Engineer: The binder, an antibody Fv, covers a helical surface of the relaxosome protein TraM from the Klebsiella/Raoultella group, where acidic side chains lie among hydrophobic ones.

Target: MSKLEILTLKKAKSRTLQLSTLLMVISQNSVQEHERQSLVELAYDISCELASFMLEQEFPEVGHA

Starting design: VH: EVQLVQSGAEVKKPGASVKVSCKASGYSFLAYFIHWVRQAPGQGLEWIGYIFPVFGTATYRRKFQGRVTMTADTSTSTVYMELSSLRSEDTAVYYCARGILGPLHWAFDYWGQGTLVTVSS VL: DVQVTQSPSSLSASVGDRVTITCRSSQSVPYYFGYYYLSWYLHKPGKAPQLLIYEASNRASGVPDRFSGSGSGTDFTLTISSLQPEDFATYYCQQKENRTVTFGQGTKVEIK

A model of the two together, with the target as the first chain:
Amino acid sequence: MSKLEILTLKKAKSRTLQLSTLLMVISQNSVQEHERQSLVELAYDISCELASFMLEQEFPEVGHA
Amino acid sequence: EVQLVQSGAEVKKPGASVKVSCKASGYSFLAYFIHWVRQAPGQGLEWIGYIFPVFGTATYRRKFQGRVTMTADTSTSTVYMELSSLRSEDTAVYYCARGILGPLHWAFDYWGQGTLVTVSS
Amino acid sequence: DVQVTQSPSSLSASVGDRVTITCRSSQSVPYYFGYYYLSWYLHKPGKAPQLLIYEASNRASGVPDRFSGSGSGTDFTLTISSLQPEDFATYYCQQKENRTVTFGQGTKVEIK
Repeated sequence: MSKLEILTLKKAKSRTLQLSTLLMVISQNSVQEHERQSLVELAYDISCELASFMLEQEFPEVGHA
Repeated sequence: EVQLVQSGAEVKKPGASVKVSCKASGYSFLAYFIHWVRQAPGQGLEWIGYIFPVFGTATYRRKFQGRVTMTADTSTSTVYMELSSLRSEDTAVYYCARGILGPLHWAFDYWGQGTLVTVSS
Repeated sequence: DVQVTQSPSSLSASVGDRVTITCRSSQSVPYYFGYYYLSWYLHKPGKAPQLLIYEASNRASGVPDRFSGSGSGTDFTLTISSLQPEDFATYYCQQKENRTVTFGQGTKVEIK
């Protein structure tokens, strides 16, 4: 079975853990504003990636046309 | 198979608007960003913005903010890009492109065939 | 806004030549979780661009082994180890910063 299917699930788990860590860091007063902006943008990217992965799980992988 | 099929060429006068469509098929439409990229004659590629169909939310390059609107119609799996207040420098081929799975991979793996928009007096 | 500059802007080469194109960003390309947000495209007139490399060094599906990408920080390279007739095209690097995408100005590879 293709490595991609297994790595997609592992990737989503890893991204969820990373997102939680990022949000915790973002909430700390010690973070500079320019650093906070960069972390917020990364959190946005991760949240969109997670949405994409979850939507792909609702539609089984389509074979090549 | 993944396909992005765009609407046909347009000829417009300065000050008008154009709305280009991009119909997606062969994949989970909601799950992928659709980006818009243009190329003016003799110029390089220029990114305009993207839309994420599941949320209907879009982000635009600053120079286009206020003139561009992107929308998604989930019932037809179609994205639209509307550019208003057209100028001669907006003459270009406009492409829609699918972002590869996941926003950490902001690469465009499938592209539409392109739509020539000509703005002339 | 990030500026992305390719070098050279154009070059002439023969079939079989090794071709190297560089891409330099005015700011460090984002590197998170082991990945650079940097891609390379091939574009021929009248056709849509074709993705060659993503994450700086990963070949897209169906892209021949002669294409490779490398680099870090602000400096990235696309290498074509043995140029083929179908490789005469304009090549673009592409960076992402926050939610904005920027293309390099392009490198035209022409037949000598």

Analyst: Every structure and outcome here reflects a computed picture of the interface rather than a measurement. Numbering is sequential along each chain. H: and L: mark the binder's heavy and light chains, and target residues have no prefix.

Engineer: H:V54 in CDR-H2 rests against L55. Will the target be bound less tightly after H:V54->I?

Analyst: Yes, less tightly, by prediction. No reliable pose emerges, perhaps because the extra carbon crowds L55.

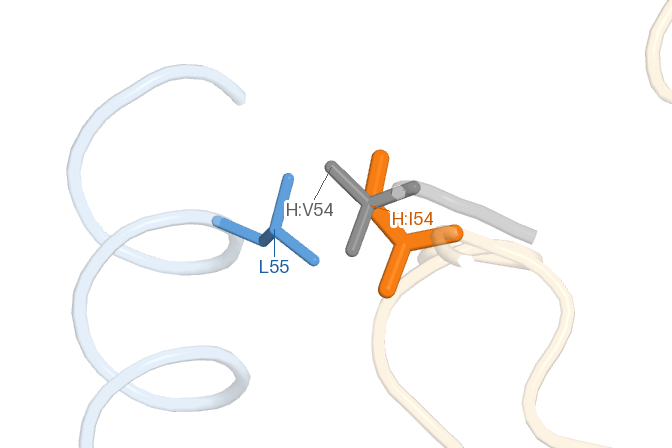
H:V54->I beside L55, with the old side chain gray, the new one orange and target residues blue. The close-ups each come from a single predicted structure, whose polar contacts are dashed; the description keeps to bonds found in a majority of the models.

Engineer: H:S28 in CDR-H1 grazes L55, E56 and F59, while H:L104 in CDR-H3 contacts E49. Tighter or looser binding after H:S28->N + H:L104->I?

Analyst: Predicted tighter, making this the current lead. H:N28 hydrogen-bonds to the L55 backbone, while H:I104 has no steady contact. The amide's longer reach may help, but neither substitution can be credited alone.

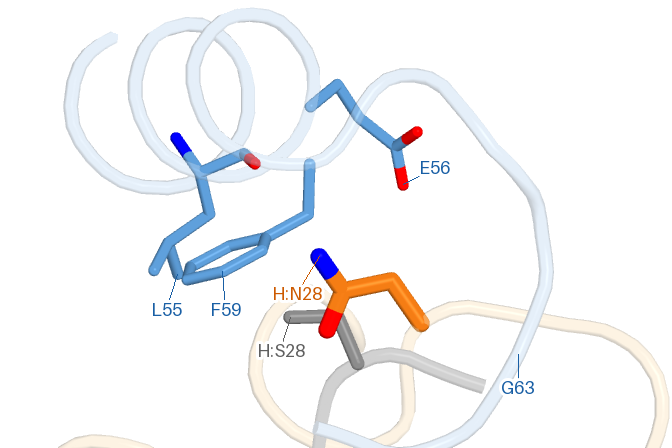
H:S28->N with L55, E56, F59 and G63.

Engineer: L:E55 in CDR-L2 only brushes L4. How does L:E55->Q affect the bound state?

Analyst: The modelled bound state is greatly destabilised, with no dependable pose. That faint contact cannot explain it, though the similar shapes suggest that the negative charge matters.

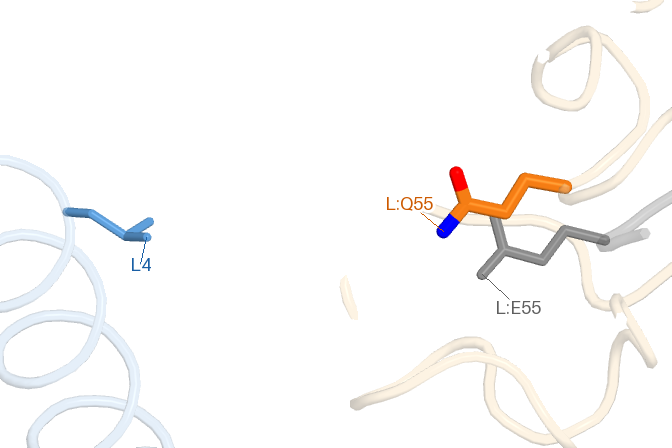
L:E55->Q beside target residue L4.

Engineer: L:N98 in CDR-L3 lies against E41. Tell me whether L:N98->R binds better or worse than the current lead.

Analyst: Worse, as computed, and its placement is uncertain. Arginine complements E41 in charge but may be too large here.

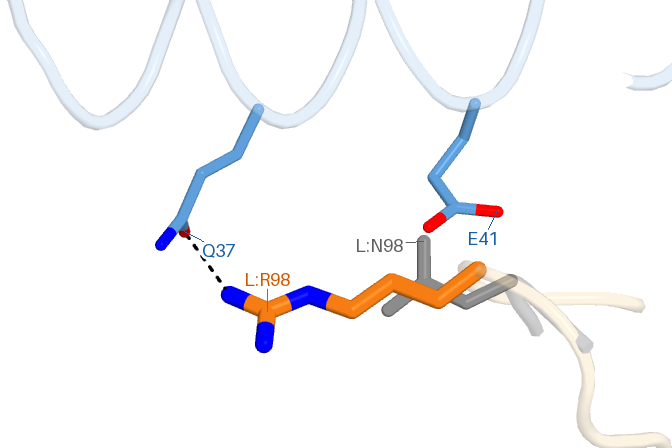
L:N98->R with Q37 and E41.

Engineer: The framework residue L:Y54 leans on L4. Is the L:Y54->I variant a better binder?

Analyst: No, they are predicted to be on par, so tyrosine stays. Isoleucine makes no lasting contact, suggesting that the ring's contribution is modest.

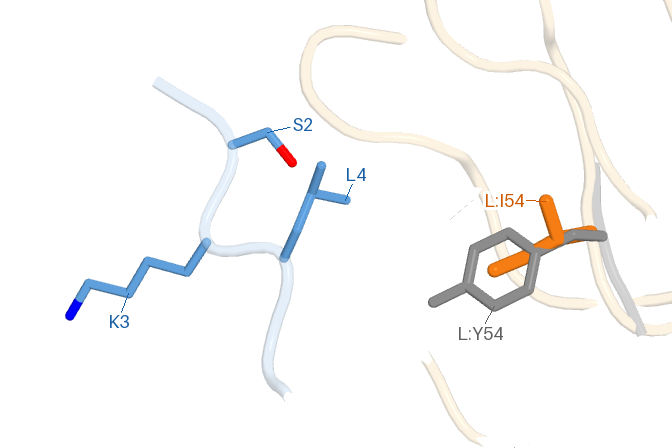
L:Y54->I with S2, K3 and L4.

Engineer: Back to L:N98, against E41. Would L:N98->Q improve on the current lead?

Analyst: No, the prediction is a lateral change, and it is not kept. Glutamine still contacts E41, so either neutral amide seems to fit.

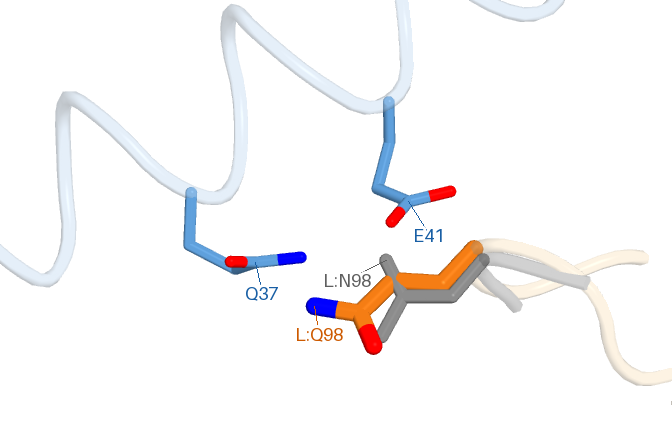
L:N98->Q with Q37 and E41.

Engineer: H:N28 hydrogen-bonds to the L55 backbone, and L:Y37 in CDR-L1 to D45. Will the target be held less tightly after H:N28->F + L:Y37->I?

Analyst: Yes, far less tightly in the prediction, with no trustworthy pose. Neither new side chain can form those hydrogen bonds, a plausible cause, though their separate effects are unknown.

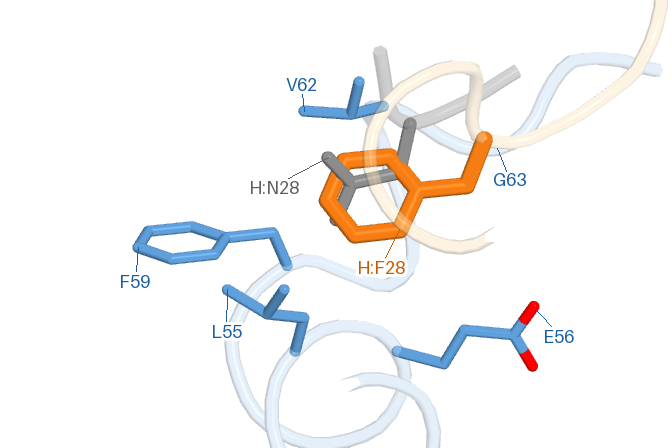
H:N28->F with L55, E56, F59, V62 and G63.

Engineer: H:Y50 in CDR-H2 hydrogen-bonds to Y44. Tighter or looser after H:Y50->W?

Analyst: Much looser, as modelled, and the pose is unresolved. Tryptophan lacks the hydroxyl, but the greater problem may be fitting its larger ring beside Y44.

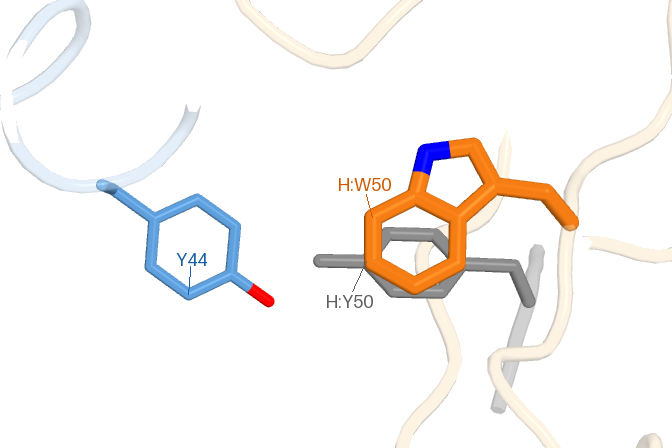
H:Y50->W beside Y44.

Engineer: Neither H:Y27 in CDR-H1 nor H:I100 in CDR-H3 touches the target consistently. What does H:Y27->N + H:I100->S do to the bound state?

Analyst: It is predicted to be destabilised, without a clear pose. Contacts do not explain this; the smaller polar residues might support the loops less well.

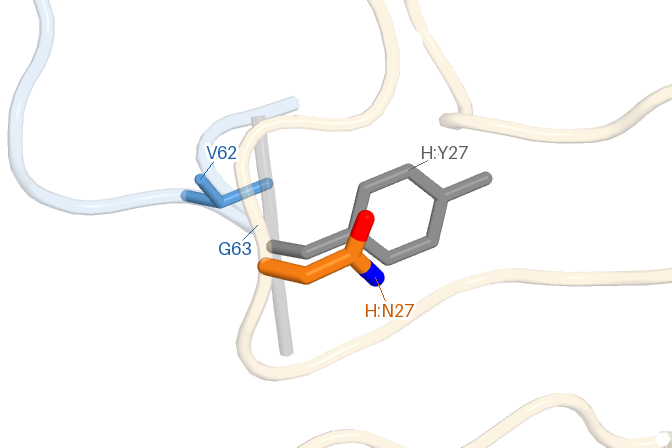
H:Y27->N with V62 and G63.

Engineer: Take H:I100 alone, still without a steady partner. Does H:I100->L leave binding better or worse?

Analyst: Better, by prediction, and it becomes the current lead. Leucine has no steady contact either, but the pose shifts. H:F33 and H:F52 gain packing against S52, and H:F55 against C48. The hydrogen bond from H:Y50 to Y44 goes, as do the contacts of L:Y32 and L:F33 with L42. Moving the side chain's branch point may reseat the loops.

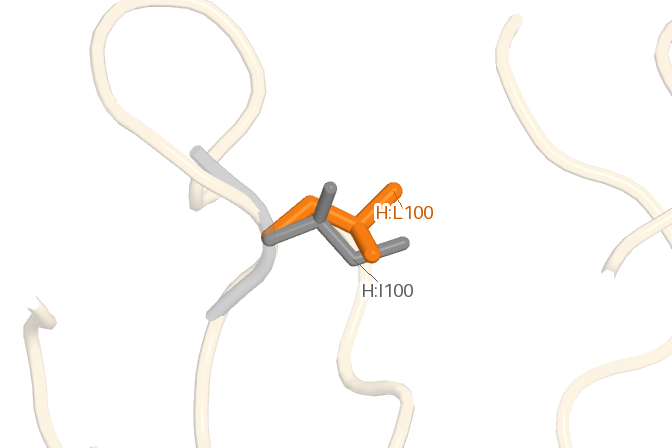
H:I100->L, with the old binder laid onto the new pose and no target residue close enough to draw.

Engineer: In this pose H:N28 only skims L55, E56 and F59. Is H:N28->V the better binder?

Analyst: No, it is predicted to be far poorer. Valine packs against all three and V62, but the pose shifts. Despite some gains elsewhere, H:F33 and H:F52 lose S52, and H:A31 loses E56. Hydrophobic packing at this edge may pull the binder from a better seat.

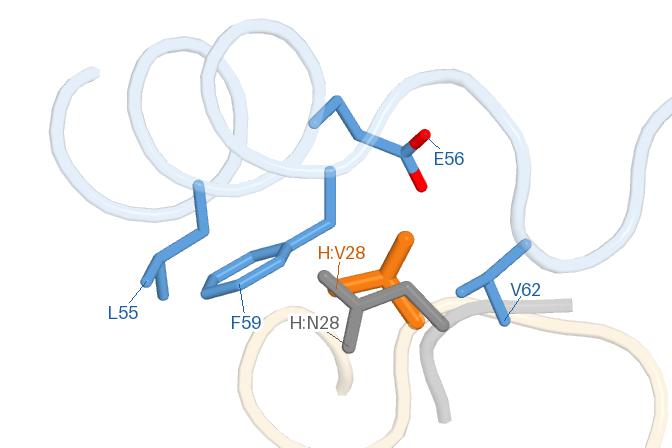
H:N28->V with L55, E56, F59 and V62.

Engineer: H:L101 in CDR-H3 sits against F53 and E56, while L:N58 in CDR-L2 grazes K3 and L7. Would H:L101->I + L:N58->S be an improvement?

Analyst: No, a predicted setback. The pose shifts, H:I101 meets C48 instead, and L:S58 brushes only K3. H:Y50 regains its bond to Y44, but H:F33 and H:F52 lose S52. Leucine's shape may suit F53 better, although neither substitution is isolated.

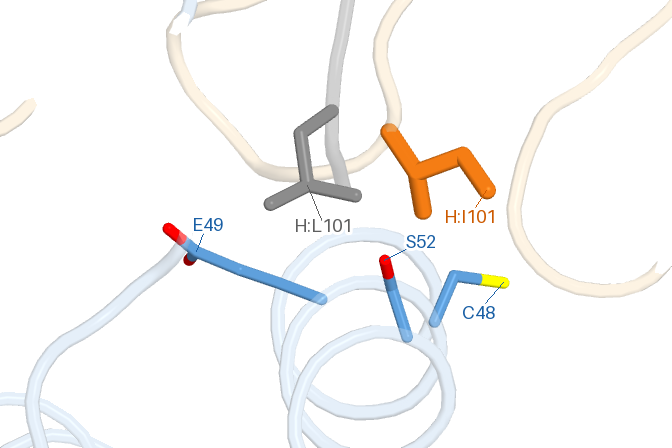
H:L101->I with C48, E49 and S52, the old binder laid onto the new pose.

Engineer: H:W106 in CDR-H3 lightly touches E49, and L:R99 in CDR-L3 forms salt bridges with E41 and D45. How would you characterise the bound state after H:W106->N + L:R99->H?

Analyst: Strongly destabilised, as computed. H:N106 has no stable contact, while L:H99 makes a backbone hydrogen bond to E41 and packs against E41 and Y44. In the shifted pose, L:K96 gains a salt bridge to D45, but H:Y32 loses E56. Mostly neutral histidine probably cannot replace arginine between two acids, though losing tryptophan may also matter.

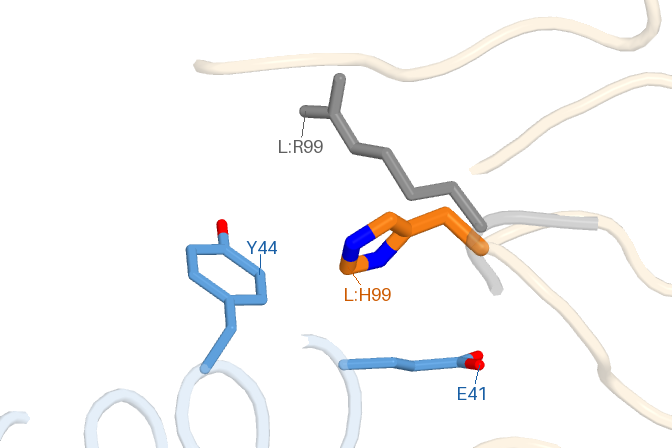
L:R99->H with E41 and Y44, the old binder laid onto the new pose.

Engineer: H:V54 still rests against L55. Tighter or looser after H:V54->A?

Analyst: Tighter, in the prediction, so this is now the current lead. Alanine scarcely reaches L55, and L:R99 loses its packing against D45. Contacts alone do not explain the gain, but relief of crowding would also fit isoleucine's poorer result.

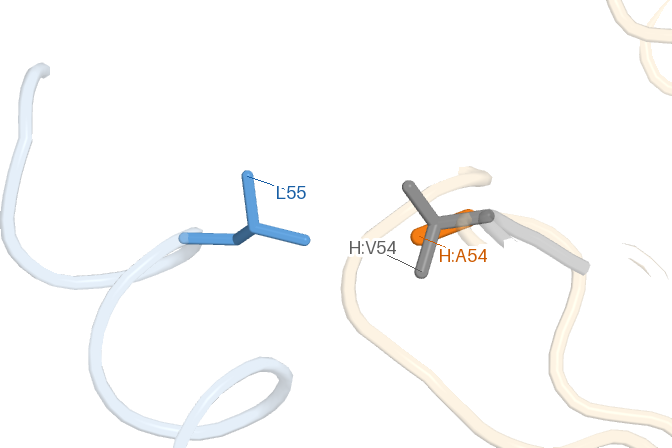
H:V54->A beside L55.

Engineer: L:Y35 in CDR-L1 lies against K11. What is the impact of L:Y35->P on the bound state?

Analyst: Its predicted stability is about unaltered, and tyrosine stays. Proline only grazes K11, while H:F29 picks up A65, possibly compensating.

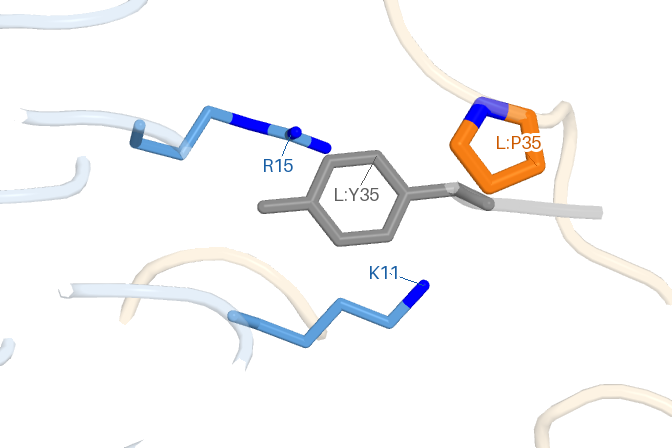
L:Y35->P with K11 and R15.

Engineer: H:A31 in CDR-H1 makes a backbone hydrogen bond to S52 and contacts L55 and E56. H:L100 now touches L4. Does H:A31->V + H:L100->M bind better or worse?

Analyst: Far worse, by prediction, with no convincing pose. Valine may obstruct the backbone's close approach, but methionine could share the blame.

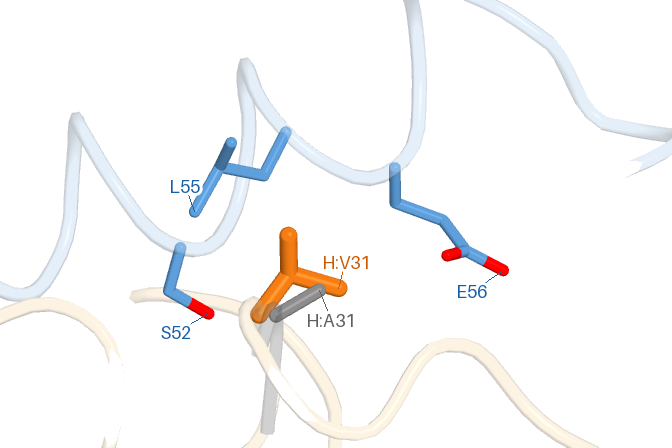
H:A31->V with S52, L55 and E56, the variant laid onto the earlier pose.

Engineer: H:F33 in CDR-H1 covers C48, E49 and S52. Is H:F33->R a better binder than the current lead?

Analyst: No, it is expected to be much poorer, and it cannot be placed reliably. Despite the charge on E49, this patch seems to favor a flat hydrophobic ring.

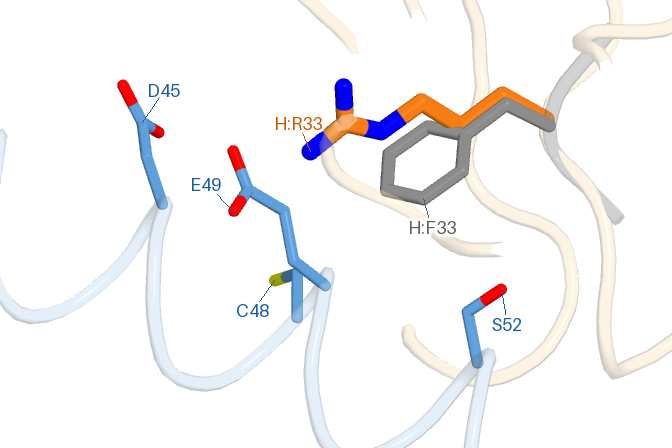
H:F33->R with D45, C48, E49 and S52, the variant laid onto the earlier pose.

Engineer: H:G26 in CDR-H1 just reaches target residue H64. Would switching to H:G26->L improve our hit?

Analyst: No, it is computed as a lateral change and is not kept. Leucine finds no steady partner and H:P103 loses R15, so added bulk here seems to offer little.

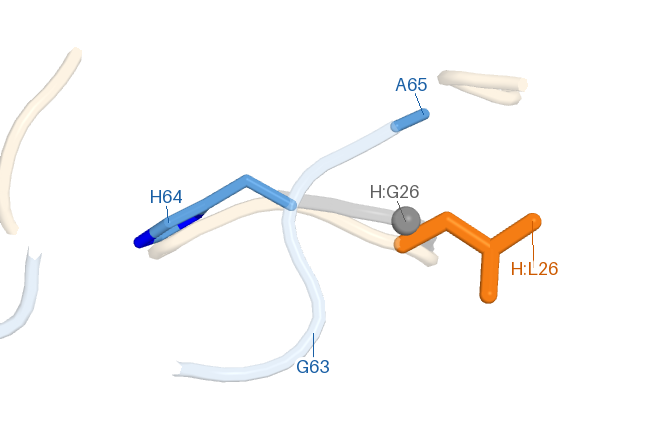
H:G26->L with target residues G63, H64 and A65.

Engineer: Which design is best overall?

Analyst: The one carrying H:S28->N + H:V54->A + H:I100->L + H:L104->I. Its predicted binding is far better than the start's, with moderate confidence in the interface.

Final design: VH: EVQLVQSGAEVKKPGASVKVSCKASGYNFLAYFIHWVRQAPGQGLEWIGYIFPAFGTATYRRKFQGRVTMTADTSTSTVYMELSSLRSEDTAVYYCARGLLGPIHWAFDYWGQGTLVTVSS VL: DVQVTQSPSSLSASVGDRVTITCRSSQSVPYYFGYYYLSWYLHKPGKAPQLLIYEASNRASGVPDRFSGSGSGTDFTLTISSLQPEDFATYYCQQKENRTVTFGQGTKVEIK

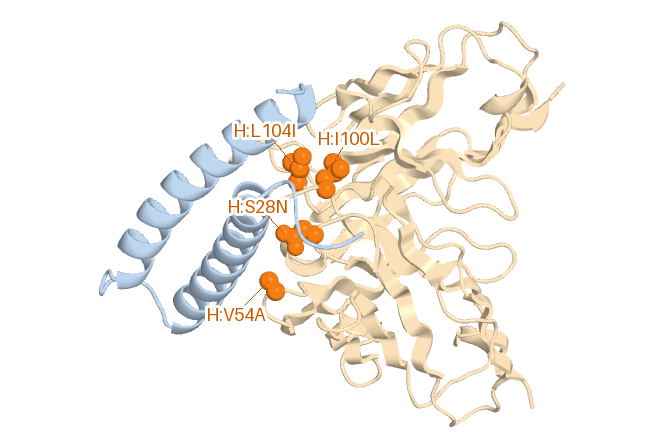
The final complex, with the target pale blue, the binder pale orange and side chains that differ from the start as orange spheres.

Engineer: What does this target want from a binder?

Analyst: The predictions favor hydrophobic cover over the helix from Y44 to E56: aromatic rings at H:F33, H:F52 and H:F55 around C48, and H:L101 against F53. Hydrogen bonds surround that core, from H:A31 and H:G102 to S52, H:Y32 to E56, H:T57 to Y44 and H:N28 to the L55 backbone. Near L55 they favor small H:A54, and in CDR-H3, H:L100 over isoleucine.

They also favor complementary charges from the light chain. L:R99 pairs with E41 and D45, and in the final model L:E55 pairs with K11, which may explain why glutamine fares so badly there.

The predictions argue against neutralising L:E55, putting arginine at H:F33 or L:N98, enlarging H:Y50 or H:A54, and placing valine at H:N28. Extra local contact can be a poor trade when it moves the aromatic core off S52.